A tyrosine on a short helix of YlyA, an uncharacterized protein from Bacillus subtilis, is the landmark of this binding site. Both helices of the starting design, a 64-residue minibinder, gather around it.

Target sequence: MNDQLTAIYTELLLMKEELQSRLFEYSCFQVSTSPQAAINQKQKATLIYHIKEELQDVLLALSKIENGTFGYCEETGAPIPLAKLAVLPTARTANDFLYSVQFEKKTLPIWKSTDIEYGQALYE

Starting binder: NKKAEAAIKQLNSYLERVIKEAKEEADDEELVAEIIWFARRQARKFLALILLEAEEEEAEAEQQ

Modelled complex:
């Protein structure tokens, strides 16, 4: 395994451990009993959802390295340079390296900036 | 370059708003800390992507 791929694999292992540890910690905590329990539960569920999605991507990337299929666009089959994958090792397609795509898909919601979240607050 | 600067400004504005709203809306300090941790972690990744796009654009211009 070349040095760059080894570094990527090591980083993915660290990401896996961090994400798994956070999910385990969250599963050990009780739901808040405060008057804001619904708000806290929604924020916690949203955070957990994003962490779980990233963990799935990390596990897939690790599996690809272990079975020798890492480094190719899932849509086109074209190779993706390891220098790019070092920046975002969980990328599955060439399009995933676009900041705009990642920002749209992977950010936590801002409660007051979306109509859905604003509307949900009104119904509680 | 200007594209990268605009993206960095957007990312900073997003991070500031997420942190501010987490502190204002949640009364669970542990949960707020975890939200901030995740937001900063994602911002680091997005910054790296912005810089990668800028480097690729500069490299393409030099080959012209």

Every structure and binding effect described here is computed, and none is measured.

That tyrosine is target Tyr99, which forms an aromatic patch with Phe97 and Phe103. The binder's first helix runs from this patch along a target loop bearing Ile110 and Trp111. The binder then turns beside target Gln36 and Asn40, and its second helix travels back past target Leu47 and the charged Arg22, Glu18 and Glu54. Each candidate adds mutations to the parent, meaning the best binder so far, and is compared with it.

Does Gln10Trp + Arg17Val + Trp37Tyr gain or lose affinity for the target?

Result: It is predicted to lose affinity, so the parent stays. In the first helix, Trp10 reaches target Tyr118 and Leu122 but gives up glutamine's hydrogen bond to Tyr99. Binder Phe46 and Glu53 also lose contacts with that tyrosine. Val17 and Tyr37 keep their predecessors' partners, so disturbance around target Tyr99 is a plausible cause.

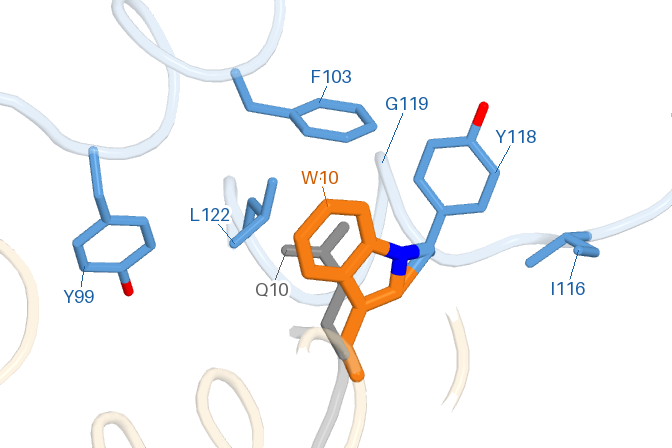
Gln10Trp is shown with the old side chain in gray, the new one in orange, and target residues including Tyr99, Phe103 and Tyr118 in blue. Only one of the repeated predictions is pictured each time, with dashes for its possible hydrogen bonds; the text follows the consensus of the predictions, so the two can differ.

Is Arg17Asp + Asp27Gly + Glu34Asp worth synthesizing for tighter binding?

Result: No, it is expected to bind worse. Glycine in the binder's loop has no side chain to replace Asp27's hydrogen bond to target Asn40, although the neighboring backbone picks one up. Asp17 still touches target Ile110. In the second helix, Asp34 keeps the salt bridge to target Arg22 but sits near the negative charge of target Glu25.

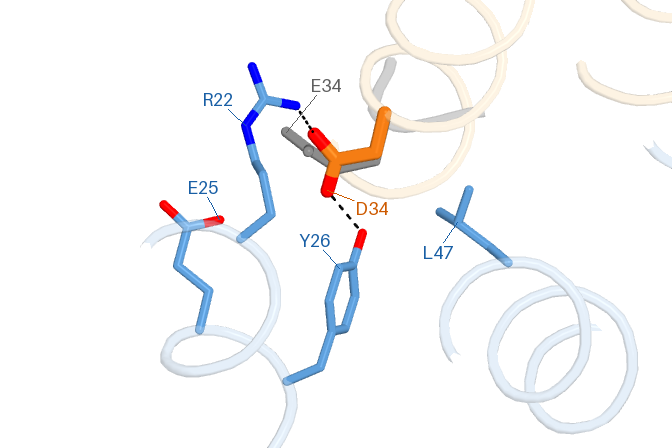
Glu34Asp is shown with target Arg22, Glu25 and Tyr26.

What does Glu25Gln + Glu30Val + Glu53Val do to target engagement?

Result: Predicted engagement is about the same, and the parent stays. Gln25, ending the first helix, hydrogen-bonds to the backbone of target Trp111, and Val30 finds a nonpolar partner in target Phe29. Val53 cannot make glutamate's hydrogen bond to the backbone of target Tyr99. The gains and losses may cancel.

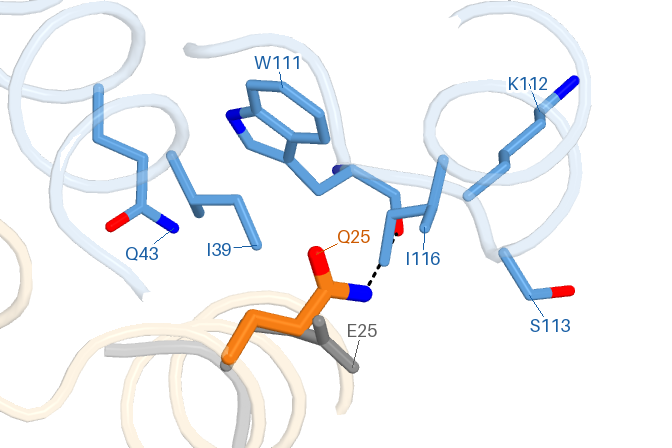
Glu25Gln is shown with target Gln43, Trp111 and Lys112.

How does Leu31Tyr + Trp37Gln bind compared with the parent?

Result: It is predicted to bind far more weakly. In the parent's second helix, Leu31 rests against target Asn40 and Lys44, while Trp37 lies against target Arg22 and hydrogen-bonds to Glu18. The candidate cannot be placed reliably on the target, so there are no new contacts to explain the drop.

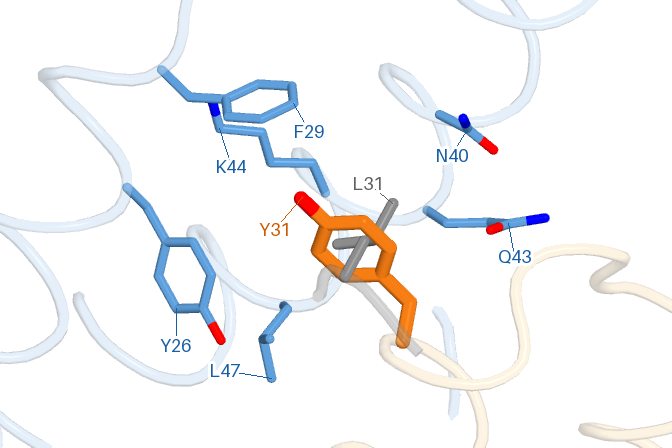
Leu31Tyr is shown with target Asn40, Gln43 and Lys44.

Does affinity rise or fall with Tyr14Glu + Phe38Leu?

Result: Neither; modelled affinity is essentially unchanged. Glu14 loses tyrosine's hold on target Thr107 and Leu108 and approaches the like-charged Glu104. The smaller Leu38 still meets target Leu47 and His50, but no longer Ile51 or Leu108. Binder Leu11, Leu15 and Val18 now touch target Phe103, which may compensate.

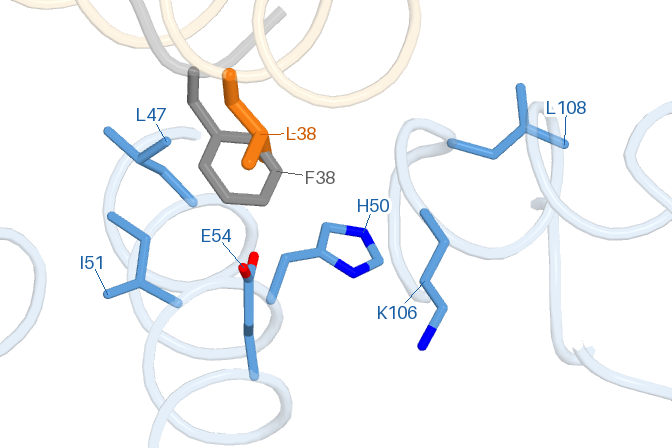
Phe38Leu is shown with target Leu47, His50, Ile51 and Leu108.

If tighter binding is the goal, is Ala26Thr + Leu31Tyr worth making?

Result: No, its predicted binding is worse. Thr26, like alanine, only grazes the target. The bulkier Tyr31 trades target Asn40 for Gln43, while binder Asp27 loses its hydrogen bond to target Asn40 and binder Ile35 leaves target Gln43. The ring may fit poorly beside the binder's turn.

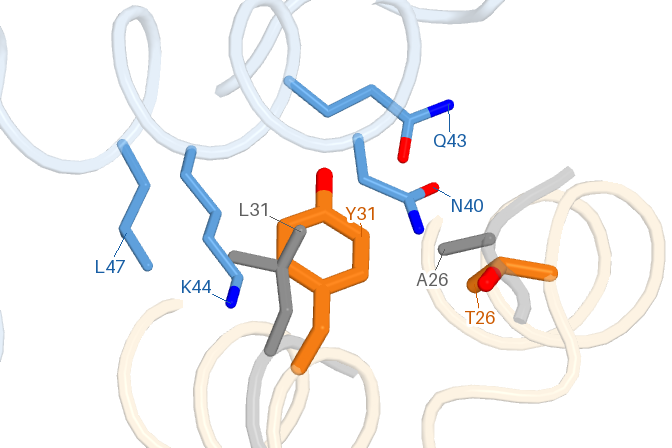
Leu31Tyr and Ala26Thr are shown with target Asn40, Gln43 and Lys44.

What consequence does Glu34Asp + Arg41Phe have for engagement?

Result: Slightly weaker engagement is predicted. Arg41, midway along the second helix, forms salt bridges with target Glu18 and Glu54. Phenylalanine cannot pair with these acids, though it lies against target Met15 and Glu54. That contact and a new salt bridge from binder Arg17 to target Glu117 may soften the loss. Asp34 retains target Arg22 and Tyr26.

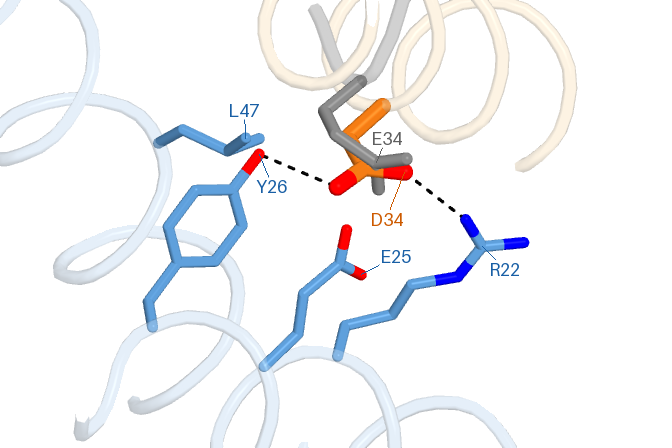
Glu34Asp is shown among target Arg22, Glu25, Tyr26 and Leu47.

How does the binding of Gln10Glu + Arg41Met compare with the parent's?

Result: It is computed to bind more weakly. Glu10 keeps the hydrogen bond to target Tyr99, but the neutral Met41 touches target Leu19 in place of arginine's salt bridges. Binder Glu34, Trp37 and Glu53 lose hydrogen bonds too, suggesting that the second helix sits less securely.

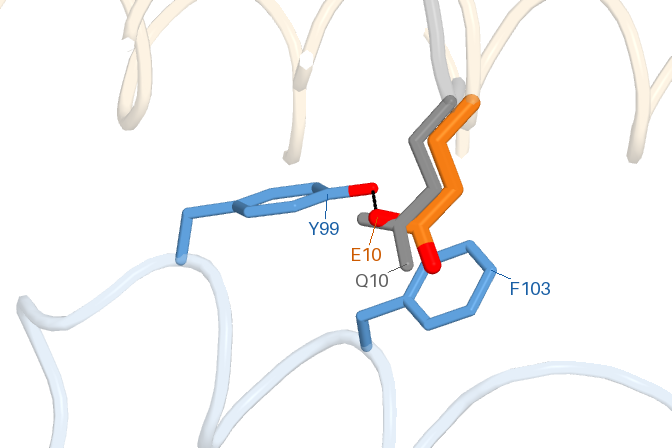
Gln10Glu is shown with target Tyr99 and Phe103.

Does Glu21Tyr + Arg41Phe gain or lose affinity?

Result: Neither; predicted affinity is about level, and the starting design remains the parent. Phe41 again gives up the salt bridges. In the first helix, Tyr21 spreads across target Ile39, Gln43, Ile110 and Trp111, and its broad ring may offset the missing charge pairing.

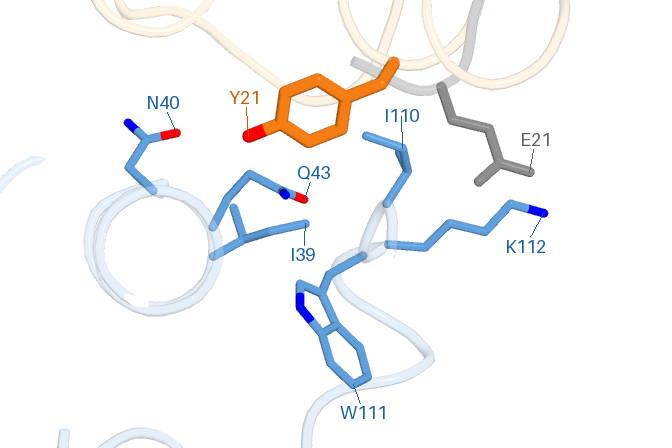
Glu21Tyr is shown with target Ile39, Gln43, Ile110 and Trp111.

Would Leu31Gln + Arg41Lys + Leu49Val be worth synthesizing for a tighter grip?

Result: No, it is expected to bind worse. Lys41 keeps the positive charge yet pairs only with target Glu18. The shorter Val49 stays on the aromatic patch but no longer reaches target Leu88. Gln31 leaves target Asn40 and hydrogen-bonds to Gln43. Any of these mutations could contribute.

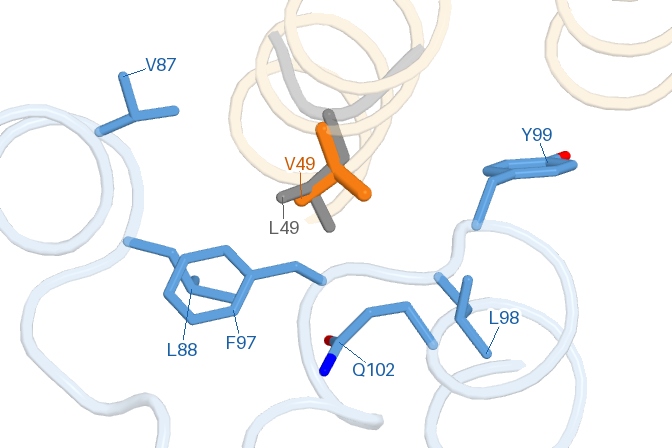
Leu49Val is shown with target Leu88, Phe97, Tyr99 and Gln102.

How does Asp27His + Glu34Asp affect target engagement?

Result: No real change is predicted. His27 touches target Gln36 and Ile39 and hydrogen-bonds to Asn40 through its own backbone. Asp34 preserves glutamate's links to target Arg22 and Tyr26. Both replacements seem able to do much the same job as before, and neither is carried forward.

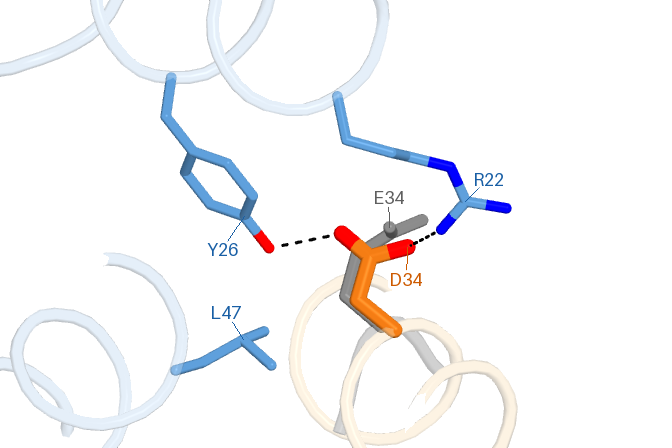
Glu34Asp is shown beside target Arg22, Tyr26 and Leu47.

How does Ala7Asn + Glu21Tyr + Glu34Asp bind relative to the parent?

Result: It is predicted to bind more tightly and becomes the parent. Asn7 rests on target Tyr99, as alanine does. Tyr21 lies against target Ile110 and Lys112, hydrogen-bonding to Lys112 instead of the Trp111 backbone. Asp34 keeps its salt bridge, and binder Trp37 gains contact with target Ile51. No mutation can take sole credit, since Tyr21 and Asp34 also occur in candidates that do not improve and Asn7 is not tested alone.

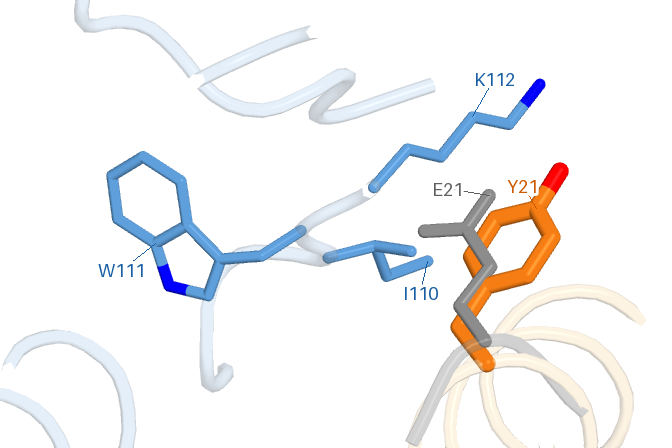
Glu21Tyr is shown with target Ile110, Trp111 and Lys112.

Is affinity gained or lost with Arg17Met + Glu25Gln?

Result: Predicted affinity rises, and both mutations join the parent. Met17 offers target Ile110 an uncharged, greasy neighbor. Gln25 exchanges contacts with target Lys112 and Ser113 for Gln36, Trp111 and Ile116. Unlike glutamate, its side chain can donate a hydrogen bond, which may suit the Trp111 backbone. Its earlier appearance in a neutral candidate suggests that context matters.

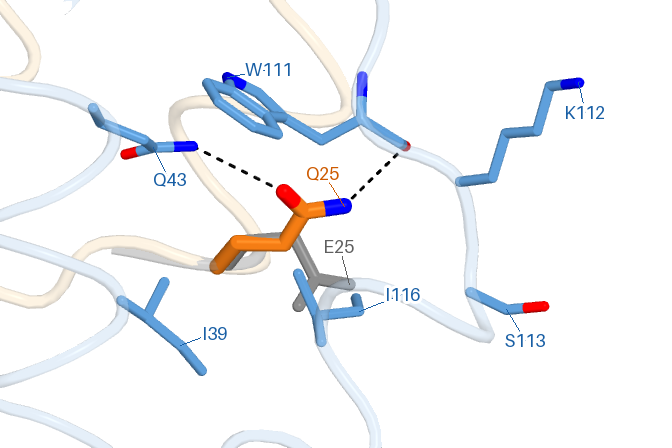
Glu25Gln is shown with target Trp111, Lys112, Ser113 and Ile116.

For tighter binding, does Ala26Val + Gln42Met merit synthesis?

Result: Likely yes; it is modelled to bind better and becomes the parent. Val26 extends from the binder's loop to settle against target Gln43, which alanine only brushes. In the second helix, Met42 trades a hydrogen bond to the backbone of target Lys106 for contact with Thr107. Added nonpolar surface may explain the gain, although binder Ile35 and Phe46 lose touch with target Gln43 and Thr107, respectively.

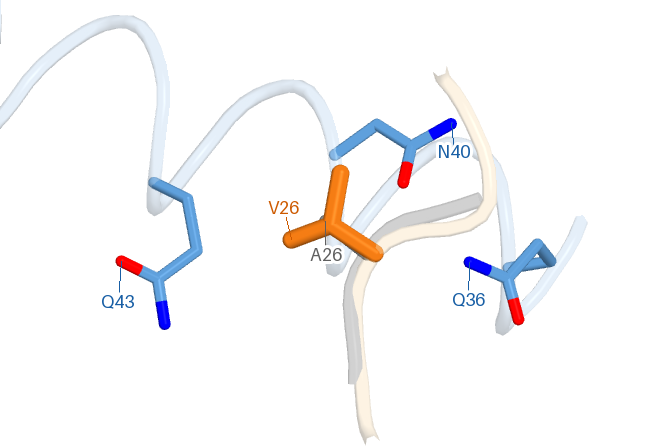
Ala26Val is shown with target Gln36, Asn40 and Gln43.

What happens to engagement with Tyr21Glu + Trp37Tyr?

Result: Computed engagement is about the same, so the parent stays. Glu21 leaves target Ile110 for Ser113 and Ile116. Tyr37 loses target Arg22 but, as another ring with a polar group, preserves the hydrogen bond to Glu18. Tyrosine therefore seems dispensable at binder position 21, at least in this pairing.

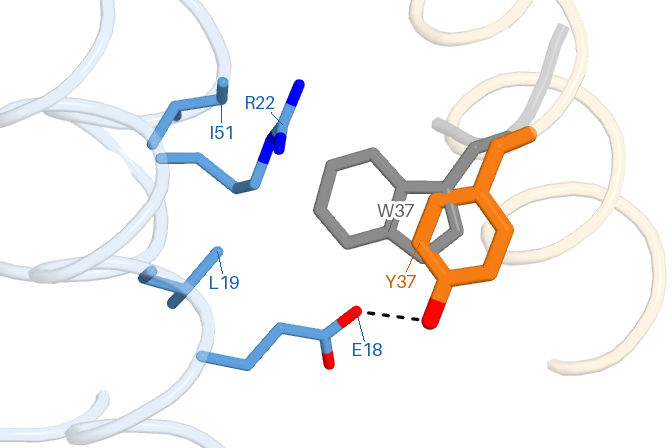
Trp37Tyr is shown with target Glu18, Leu19 and Arg22.

How does Gln25Glu + Glu55Ala bind compared with the parent?

Result: It is predicted to bind more weakly and is dropped. Binder Glu25 loses glutamine's hydrogen bond to target Gln43, and binder Val26 slips off the same residue. Position 55 has no lasting target contact in either form, which points toward position 25, though an indirect effect of alanine remains possible.

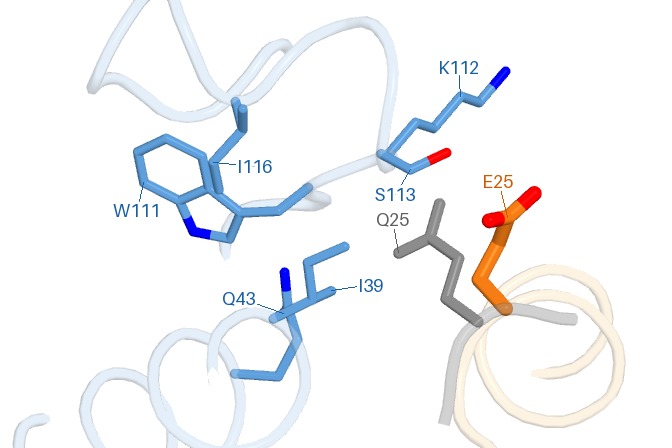
Gln25Glu is shown with target Ile39, Gln43 and Trp111.

The best design overall carries Ala7Asn + Arg17Met + Glu21Tyr + Glu25Gln + Ala26Val + Glu34Asp + Gln42Met. It is predicted to bind far better than the starting design, with a confidently modelled interface.

Final binder: NKKAEANIKQLNSYLEMVIKYAKEQVDDEELVADIIWFARRMARKFLALILLEAEEEEAEAEQQ

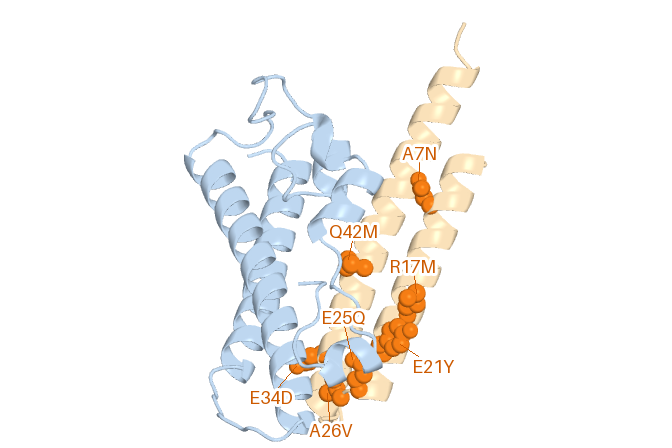
The final complex is shown with the target in pale blue, the binder in pale orange, and side chains that differ from the start as orange spheres.

The predictions favor a binder that covers the target's aromatic patch with large nonpolar side chains, here Phe46, Leu49 and Ile50, and edges it with hydrogen bonds from Asn7, Gln10 and Glu53. Binder Tyr14 lines the target loop and binder Phe38 covers target Leu47 and Ile51, though replacing both together is tolerated. The target's charged residues call for an acid at binder position 34 facing Arg22, a hydrogen-bonding ring at 37 facing Glu18, and arginine at 41 spanning Glu18 and Glu54.

Around that core, the predictions favor neutral glutamine at binder position 25 and nonpolar side chains at 17, 26 and 42, although Met17 has no steady contact in the final model. Because the mutations always come in groups, each preference is an inference. On that evidence, the changes to avoid are replacing binder Leu31 with tyrosine or glutamine, putting tryptophan or glutamate at position 10, restoring the acid at 25, and giving up Arg41's salt bridges without a compensating contact.